# Single replacements in a nanobody against a methyltransferase DNA binding domain

The target is a methylated-DNA-[protein]-cysteine S-methyltransferase DNA binding domain-containing protein from Actinomycetota.

Target sequence: MKKPPPSPRSDDRRFHDLVAVLLSVPEGTVVTYGDVARDAGHPRQSRLVGRVLSQWSEDLDLPWWRVVNASGRLVPGHEVEQARLLAAEGVACRDGRVVRGRRGGG

Starting nanobody, numbered sequentially along the chain: EVQLVESGGGLVQAGGSLRLFCAASGFPVSTSSMAWLRQAPGKRREWVADISEDGSIKYADSVKDRFTISRDNAKNTVSLQMNSLKPEDTAIYFCARFEYHYIGDDWRDINVTLYWGQGTQVTVSS

Predicted structure:
Amino acid sequence: MKKPPPSPRSDDRRFHDLVAVLLSVPEGTVVTYGDVARDAGHPRQSRLVGRVLSQWSEDLDLPWWRVVNASGRLVPGHEVEQARLLAAEGVACRDGRVVRGRRGGG
Amino acid sequence: EVQLVESGGGLVQAGGSLRLFCAASGFPVSTSSMAWLRQAPGKRREWVADISEDGSIKYADSVKDRFTISRDNAKNTVSLQMNSLKPEDTAIYFCARFEYHYIGDDWRDINVTLYWGQGTQVTVSS
Repeated sequence: MKKPPPSPRSDDRRFHDLVAVLLSVPEGTVVTYGDVARDAGHPRQSRLVGRVLSQWSEDLDLPWWRVVNASGRLVPGHEVEQARLLAAEGVACRDGRVVRGRRGGG
Repeated sequence: EVQLVESGGGLVQAGGSLRLFCAASGFPVSTSSMAWLRQAPGKRREWVADISEDGSIKYADSVKDRFTISRDNAKNTVSLQMNSLKPEDTAIYFCARFEYHYIGDDWRDINVTLYWGQGTQVTVSS
């Protein structure tokens, strides 16, 4: 398709669903980007989770600090702030990774 | 120019009902992605309900079966009917519009322009 850019599909709920899941992550709970994508019903969209967090956390008051990668690594460039916010919720971090904290599941 | 104006908030006793309205100008609500969010004092923002361009609807678990989002195309408004209100529903409620843009040819990448109003206060007394 040459020129106009493609229009978003009318059934595209990805942004809505990701934001809804992010805003529902409880205090003291840590989730991965993949967890958010899966819980939102878009399991292949974990990179979009990162984009939503990077672009929209301030405007939508998203609890971005509760999200880590699959190995528990904190957000590059924001590790000190993230660790402080997590510590206030009872989640310990060491060497840029979550060590202990509340986990989903049983 | 896009403008969203919320109304219908107020004080109500627990168990009561309120209907919020979001008057939109500069775009048609009938084909827009719209949402209601809320923020209680000292708490973080919460997603309440949304309606996508195709009319599919989703609610937060905390309001499911009590709240109903709808669009009125003739009045160009989005509304939120709130029944069985609880003190926990006390918050400023915001209407929001999400305008999606795909980035290049990659359908996996979207950008969003966010518009929202000033909010309307809902207070539920016990």

Every structure and binding outcome here is a computed prediction, not a measurement.

## S52Q

S52Q is predicted to weaken binding relative to the starting nanobody, which stays as the template, the best design so far. The binder's S52, in CDR2, rests against the target's R13. The mutant has no reliable pose, so its contacts are unknown, but glutamine may be too long for the space beside that arginine.

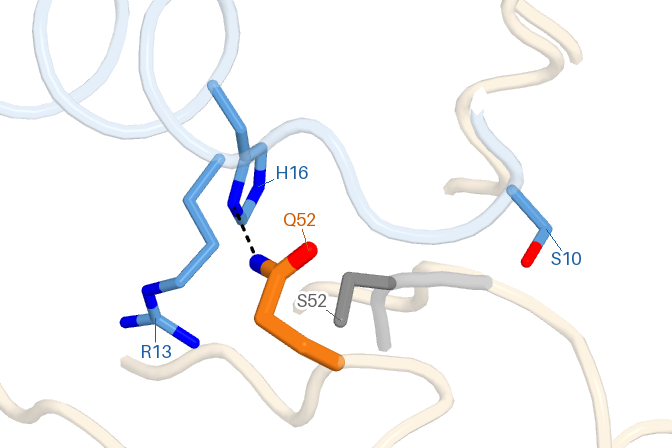
S52Q near the target's S10, R13 and H16, with the old side chain gray, the new one orange and target residues blue. These views use one predicted model apiece and draw its polar contacts as dashes; the text follows the consensus of the predictions, so the two can differ.

## L114I

Predicted binding for the L114I mutant is stronger than for the template, so it becomes the new template. Both residues at this CDR3 position touch the target's W56 and L60, while the binder's D109 loses a salt bridge to the target's R51. The contacts do not explain the gain, though isoleucine branches closer to the backbone and may fit this hydrophobic patch more snugly.

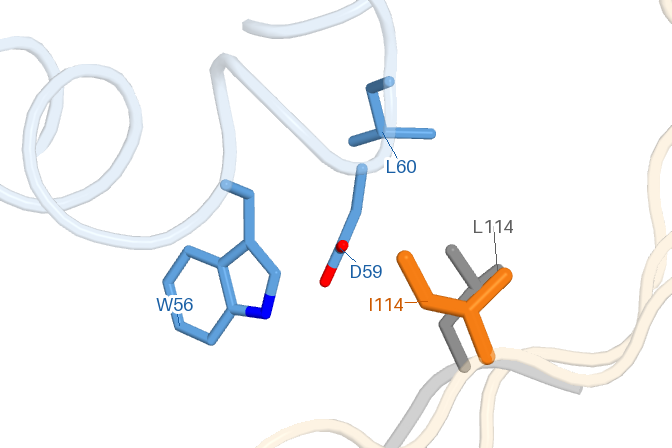
L114I with the target's W56, D59 and L60.

## S33T

With S33T on the binder, modelled binding is far down against the template, and serine stays. In the template, S33 of CDR1 hydrogen-bonds to the target's H16; the mutant cannot be placed with confidence. Threonine keeps the hydroxyl, which suggests that the trouble lies in finding room for its extra methyl group.

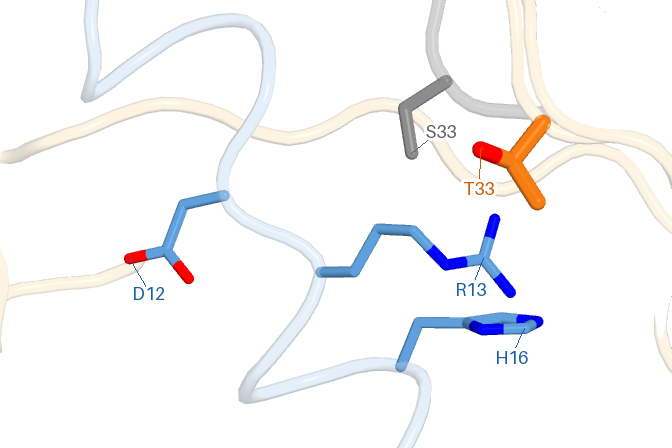
S33T beside the target's D12, R13 and H16.

## V112I

The binder is changed by V112I, and a large predicted impairment follows, so valine is kept. V112 in CDR3 lies against the target's F15 and W56. Isoleucine holds both contacts and adds a backbone hydrogen bond to W56, but the binder's I110 loses its backbone bond to the target's R51. The added bulk may push the neighboring stretch of loop out of place.

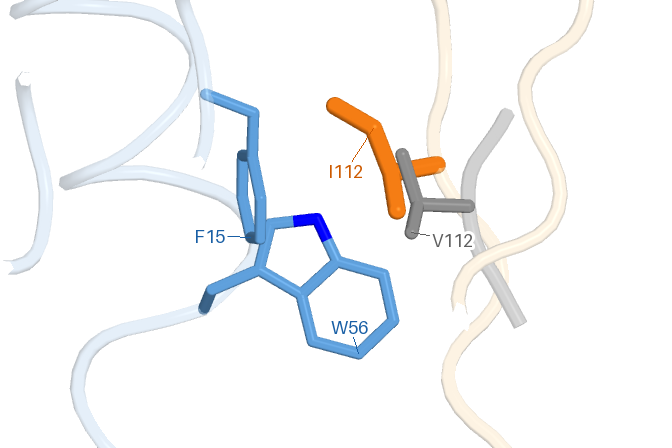
V112I with the target's F15 and W56.

## S33Y

The S33Y change is predicted to hurt badly and is not kept. The template's serine hydrogen-bonds to the target's H16, whereas the mutant yields no trustworthy pose. Tyrosine carries its hydroxyl at the far end of a large ring, probably too far out to do the same job.

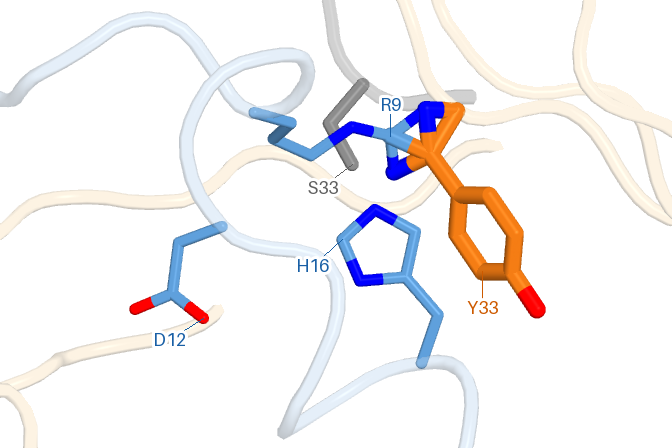
S33Y near the target's R9, D12 and H16.

## Y100R

The modelled interface for Y100R is far worse than that of the template, which stands. Y100 in CDR3 leans on the target's F15 and hydrogen-bonds to its H16. The mutant's placement is uncertain. Although the target has acidic residues nearby, a flexible, charged side chain is plausibly a poor substitute for a ring against phenylalanine.

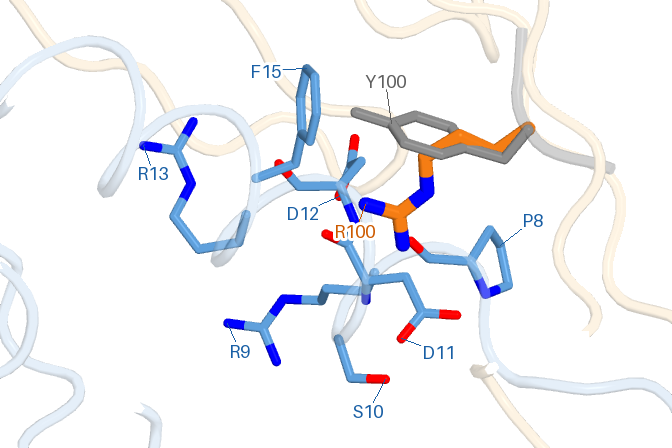
Y100R laid onto the template's pose, with the target's P8 through R13 and F15.

## S33Q

What S33Q does to predicted binding is weaken it greatly, so serine again remains. No dependable pose shows whether glutamine can replace serine's hydrogen bond to the target's H16. Threonine, tyrosine and glutamine can all form hydrogen bonds, and all are larger than serine, so limited space is the simplest shared explanation.

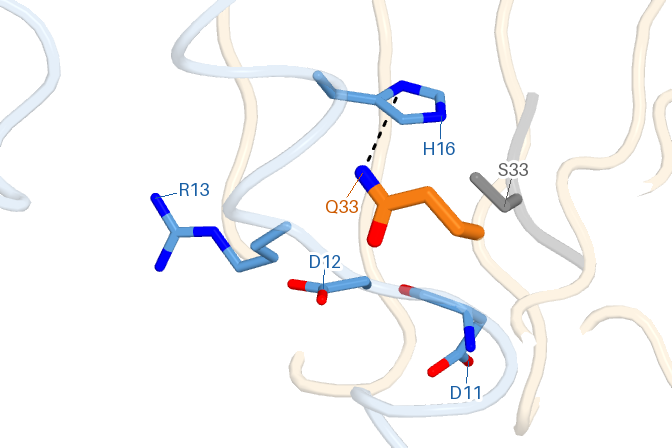
S33Q with the target's D11, D12, R13 and H16.

## F98G

Computed binding for the F98G mutant is far weaker than for the template, and it is set aside. F98 in CDR3 sits against the target's F15, and the glycine mutant has no convincing pose. Removing the ring probably leaves a hydrophobic gap, and glycine's flexible backbone may also loosen the base of the loop.

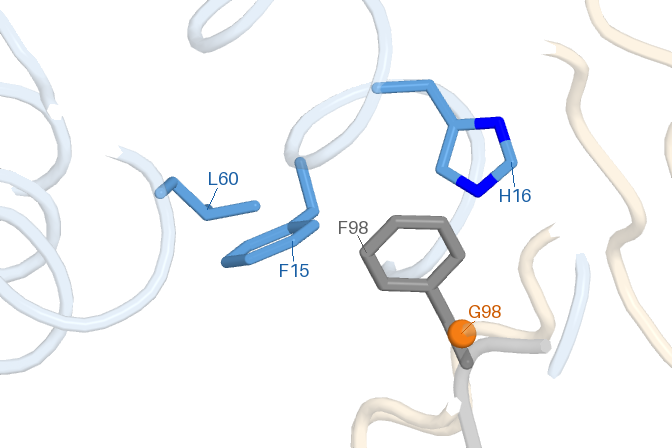
F98G laid onto the template's pose, with the target's F15, H16 and L60.

## N111D

With N111D on the binder, predicted binding goes up, and the replacement joins L114I in the template. N111 in CDR3 only grazes the target's W56, and aspartate brushes both W56 and R51. A negative charge near that arginine may be favorable even without a salt bridge. Farther away, the binder's D54 gains packing and a backbone-to-backbone hydrogen bond with the target's S10, and the binder's Y102 bonds to the backbone of the target's R9, so the benefit could be partly indirect.

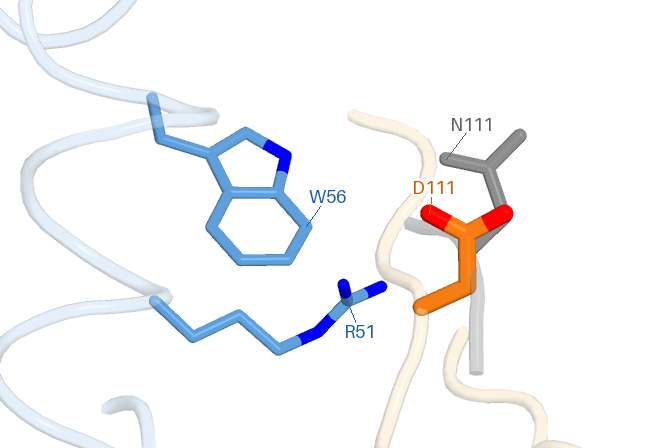
N111D beside the target's R51 and W56.

## V112Y

V112Y brings a severe impairment of modelled binding, and the template keeps valine. That valine touches the target's F15 and W56, and its backbone now hydrogen-bonds to W56. The tyrosine mutant cannot be positioned reliably. Together with V112I, this suggests a space that accepts a small hydrophobic group and little more.

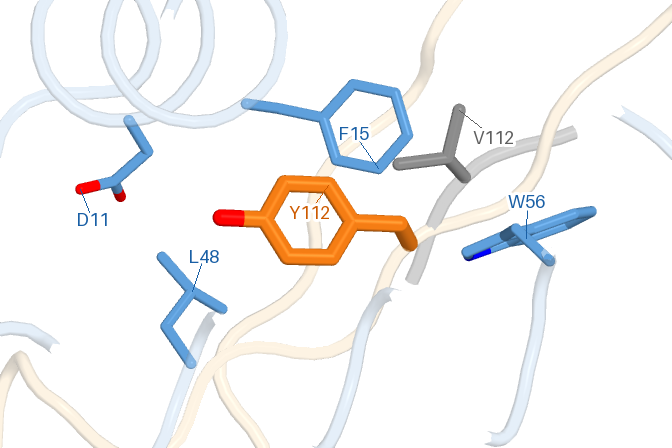
V112Y with the target's D11, F15, L48 and W56.

## D111T

The D111T change is expected to hurt a great deal, so aspartate stays. The binder's D111 makes only glancing contact with the target's R51 and W56, and the mutant gives no secure pose, so contacts alone do not account for the drop. Losing the charge may matter, as may placing a branched side chain where it could alter the loop's shape.

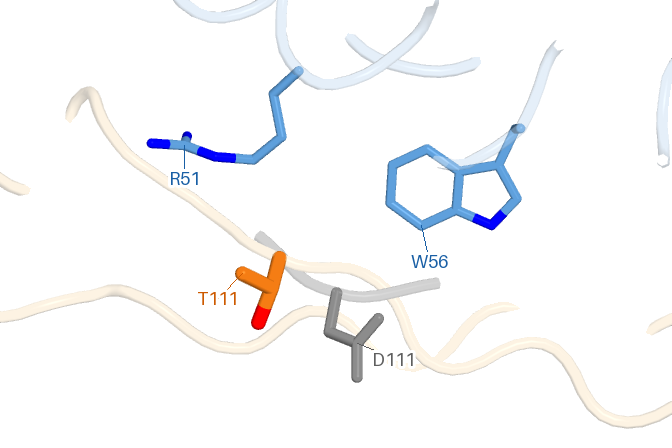
D111T near the target's R51 and W56.

## Y100F

The modelled interface for Y100F is better than the template's, and the replacement is carried forward with L114I and N111D. Tyrosine touches the target's P8 and F15 and hydrogen-bonds to its H16. Phenylalanine gives up that bond and the P8 contact, keeps F15, and meets the target's D11 and D12.

Nearby, the binder's S33 and E53 gain contacts with the target's D12, while its E53 and D54 leave the target's S10. Read alongside Y100R, this suggests that the ring is what matters, and that dropping the hydroxyl lets it settle better against the helix.

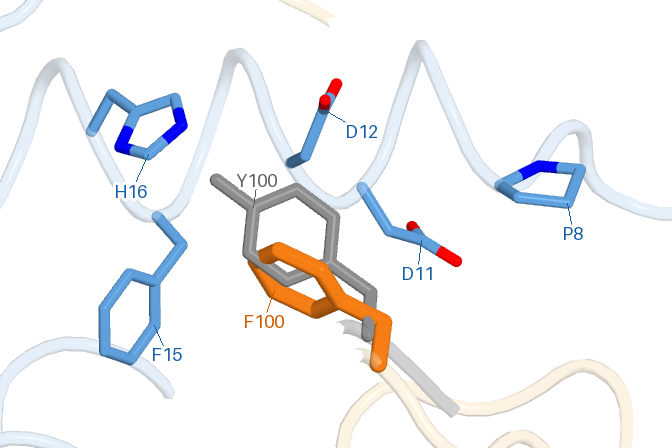
Y100F with the target's P8, D11, D12, F15 and H16.

## D50S

D50S sharply weakens predicted binding and is not adopted. D50 in CDR2 forms a salt bridge with the target's R13 and presses against its H16. Serine loses the bridge and scarcely reaches H16, and the pose shifts. The binder's D54 now pairs with R13, but its S33 parts from the target's D12, and its framework W47 from the target's H16 and V19. The original bridge thus seems to position the whole binder in a way the substitute cannot.

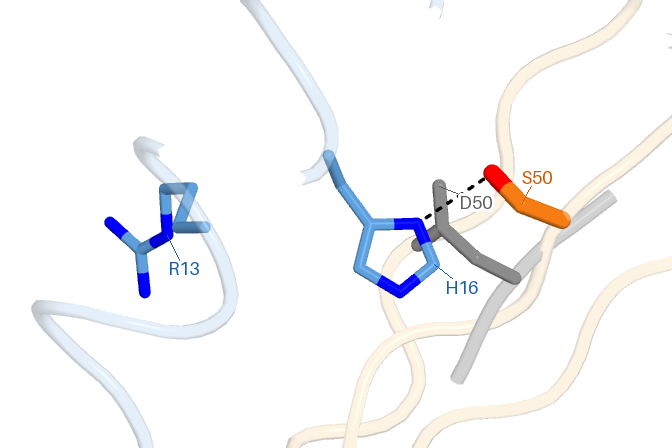
D50S beside the target's R13 and H16.

## Y102K

Predicted binding for the Y102K mutant is about level with the template, which is retained. Y102 in CDR3 touches the target's D11, whereas lysine finds no lasting partner. The binder's R108 also loses its backbone hydrogen bond to the target's R51. Neither contact appears to contribute much.

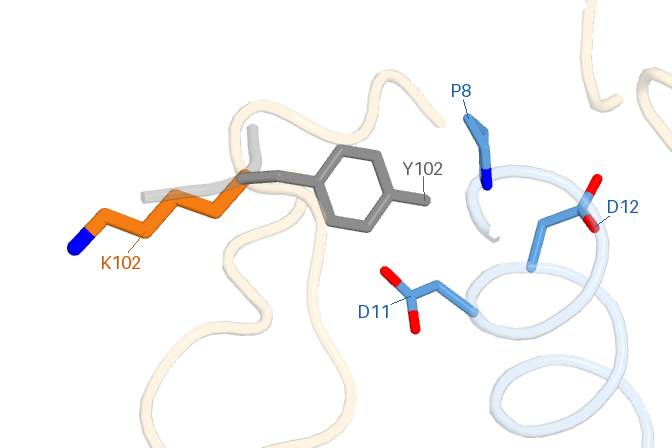
Y102K with the target's P8, D11 and D12.

## R108G

With R108G on the binder, computed binding is essentially flat, and the template is unchanged. R108 in CDR3 bonds through its backbone to the target's R51 but also sits near the target's positively charged R47. Glycine makes no consistent contact. The binder's Y102 also leaves the target's D11, and its W107 leaves the target's R47 and L48. Relief of charge repulsion may offset these losses, or the contacts may simply be minor.

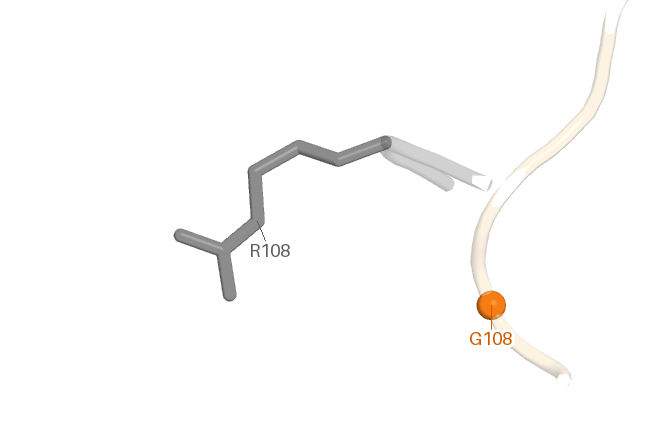
R108G, with the old binder laid onto the new pose.

## D54S

The binder is changed by D54S, with no net effect on predicted binding, so the template stands. D54 in CDR2 has no stable target contact in this template, while serine rests against the target's R9. The binder's I110 gains contact with the target's L48, but its S52 loses a hydrogen bond to the target's R13. These small exchanges may cancel.

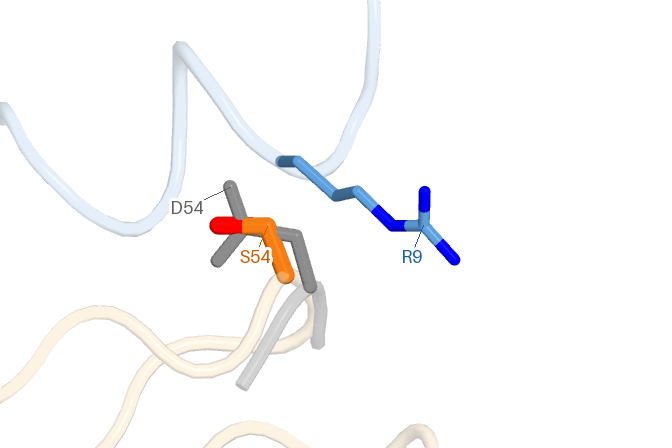
D54S near the target's R9.

## I114V

The I114V change is predicted to hurt, and isoleucine is kept. The binder's I114 now lies against the target's D59 and L60, while valine, one carbon smaller, reaches only L60. The binder's W107 also loses touch with the target's R47 and R51, and its R108 loses the backbone bond to R51. Since isoleucine outranks both leucine and valine, size and branching probably both count here.

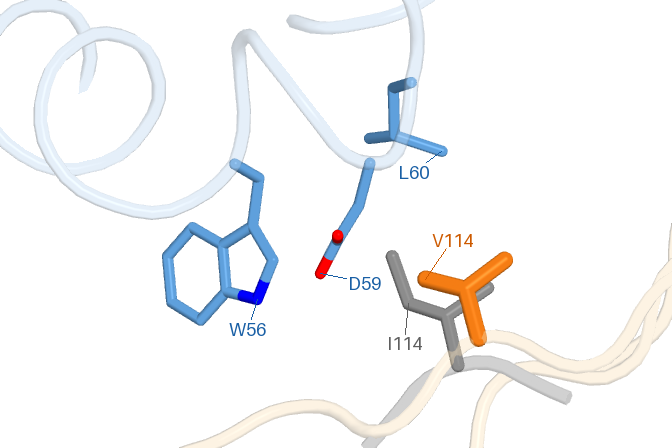
I114V with the target's W56, D59 and L60.

## K58V

The computed interface for K58V is far worse than the template's, so lysine remains. K58 in CDR2 lies along the target's R13 and D17, forming a salt bridge with D17 despite the like charge of R13. Valine keeps only the R13 packing. The binder's S56, Y102 and R108 also lose contacts, though its I110 gains one with the target's L48. The missing salt bridge is the likeliest cause, since valine has neither the reach nor the charge to make it.

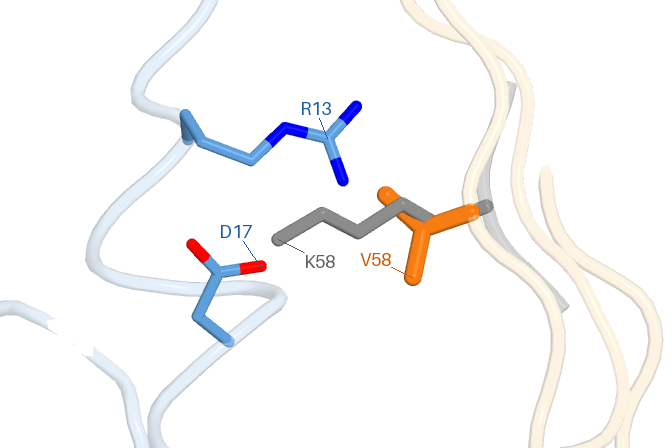
K58V beside the target's R13 and D17.

## E53T

E53T leaves predicted binding about as it is and is not carried forward. E53 in CDR2 bonds through its backbone to the target's D12, bringing two negative charges close together. Threonine keeps that bond, removes the repulsion, and adds packing and another hydrogen bond with D12, while the binder's W107 loses contact with the target's R51. The local contacts look better and do not explain the level result.

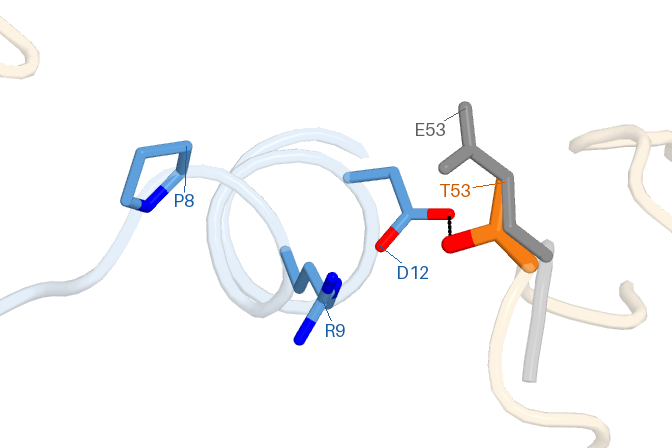
E53T with the target's P8, R9 and D12.

## L114I, N111D and Y100F together

The best design overall carries L114I, N111D and Y100F. It is predicted to bind far better than the starting nanobody, and its interface is modelled with confidence.

Final sequence: EVQLVESGGGLVQAGGSLRLFCAASGFPVSTSSMAWLRQAPGKRREWVADISEDGSIKYADSVKDRFTISRDNAKNTVSLQMNSLKPEDTAIYFCARFEFHYIGDDWRDIDVTIYWGQGTQVTVSS

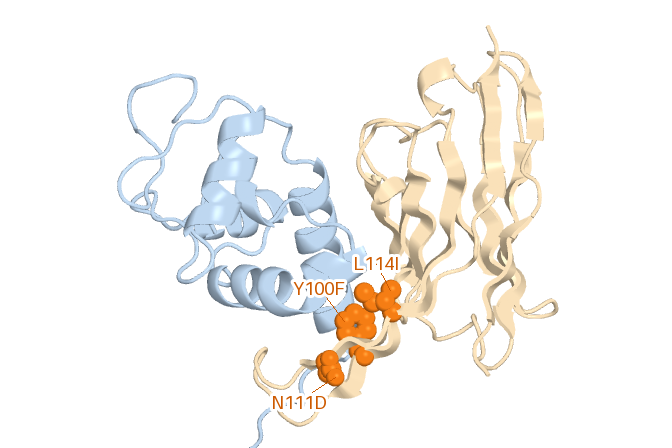
The whole final complex, with the target pale blue, the binder pale orange and the side chains of I114, D111 and F100 as orange spheres.

## What this target wants from a binder

Along the target helix bearing R13, H16 and D17, the predictions favor complementary charges: an acid at binder position 50 for R13, and a long basic side chain at 58 for D17. They also favor small serines at binder positions 33 and 52, which hydrogen-bond to the same helix.

Around the target's F15, W56 and L60, they favor closely fitted hydrophobic groups on the binder: phenylalanine at 98 and 100, valine at 112 and isoleucine at 114. Aspartate is preferred at 111, despite little direct contact. The binder's framework also takes part, with W47 against the target's H16, V19, A20 and L23, R44 paired with its D61, and W116 on its L60, though no mutant tests these positions.

Binder positions 53, 54, 102 and 108 each tolerate the one replacement tried. The predictions argue against enlarging 33, 52 or 112, shortening 114, removing the rings at 98 or 100, and neutralizing 50, 58 or 111.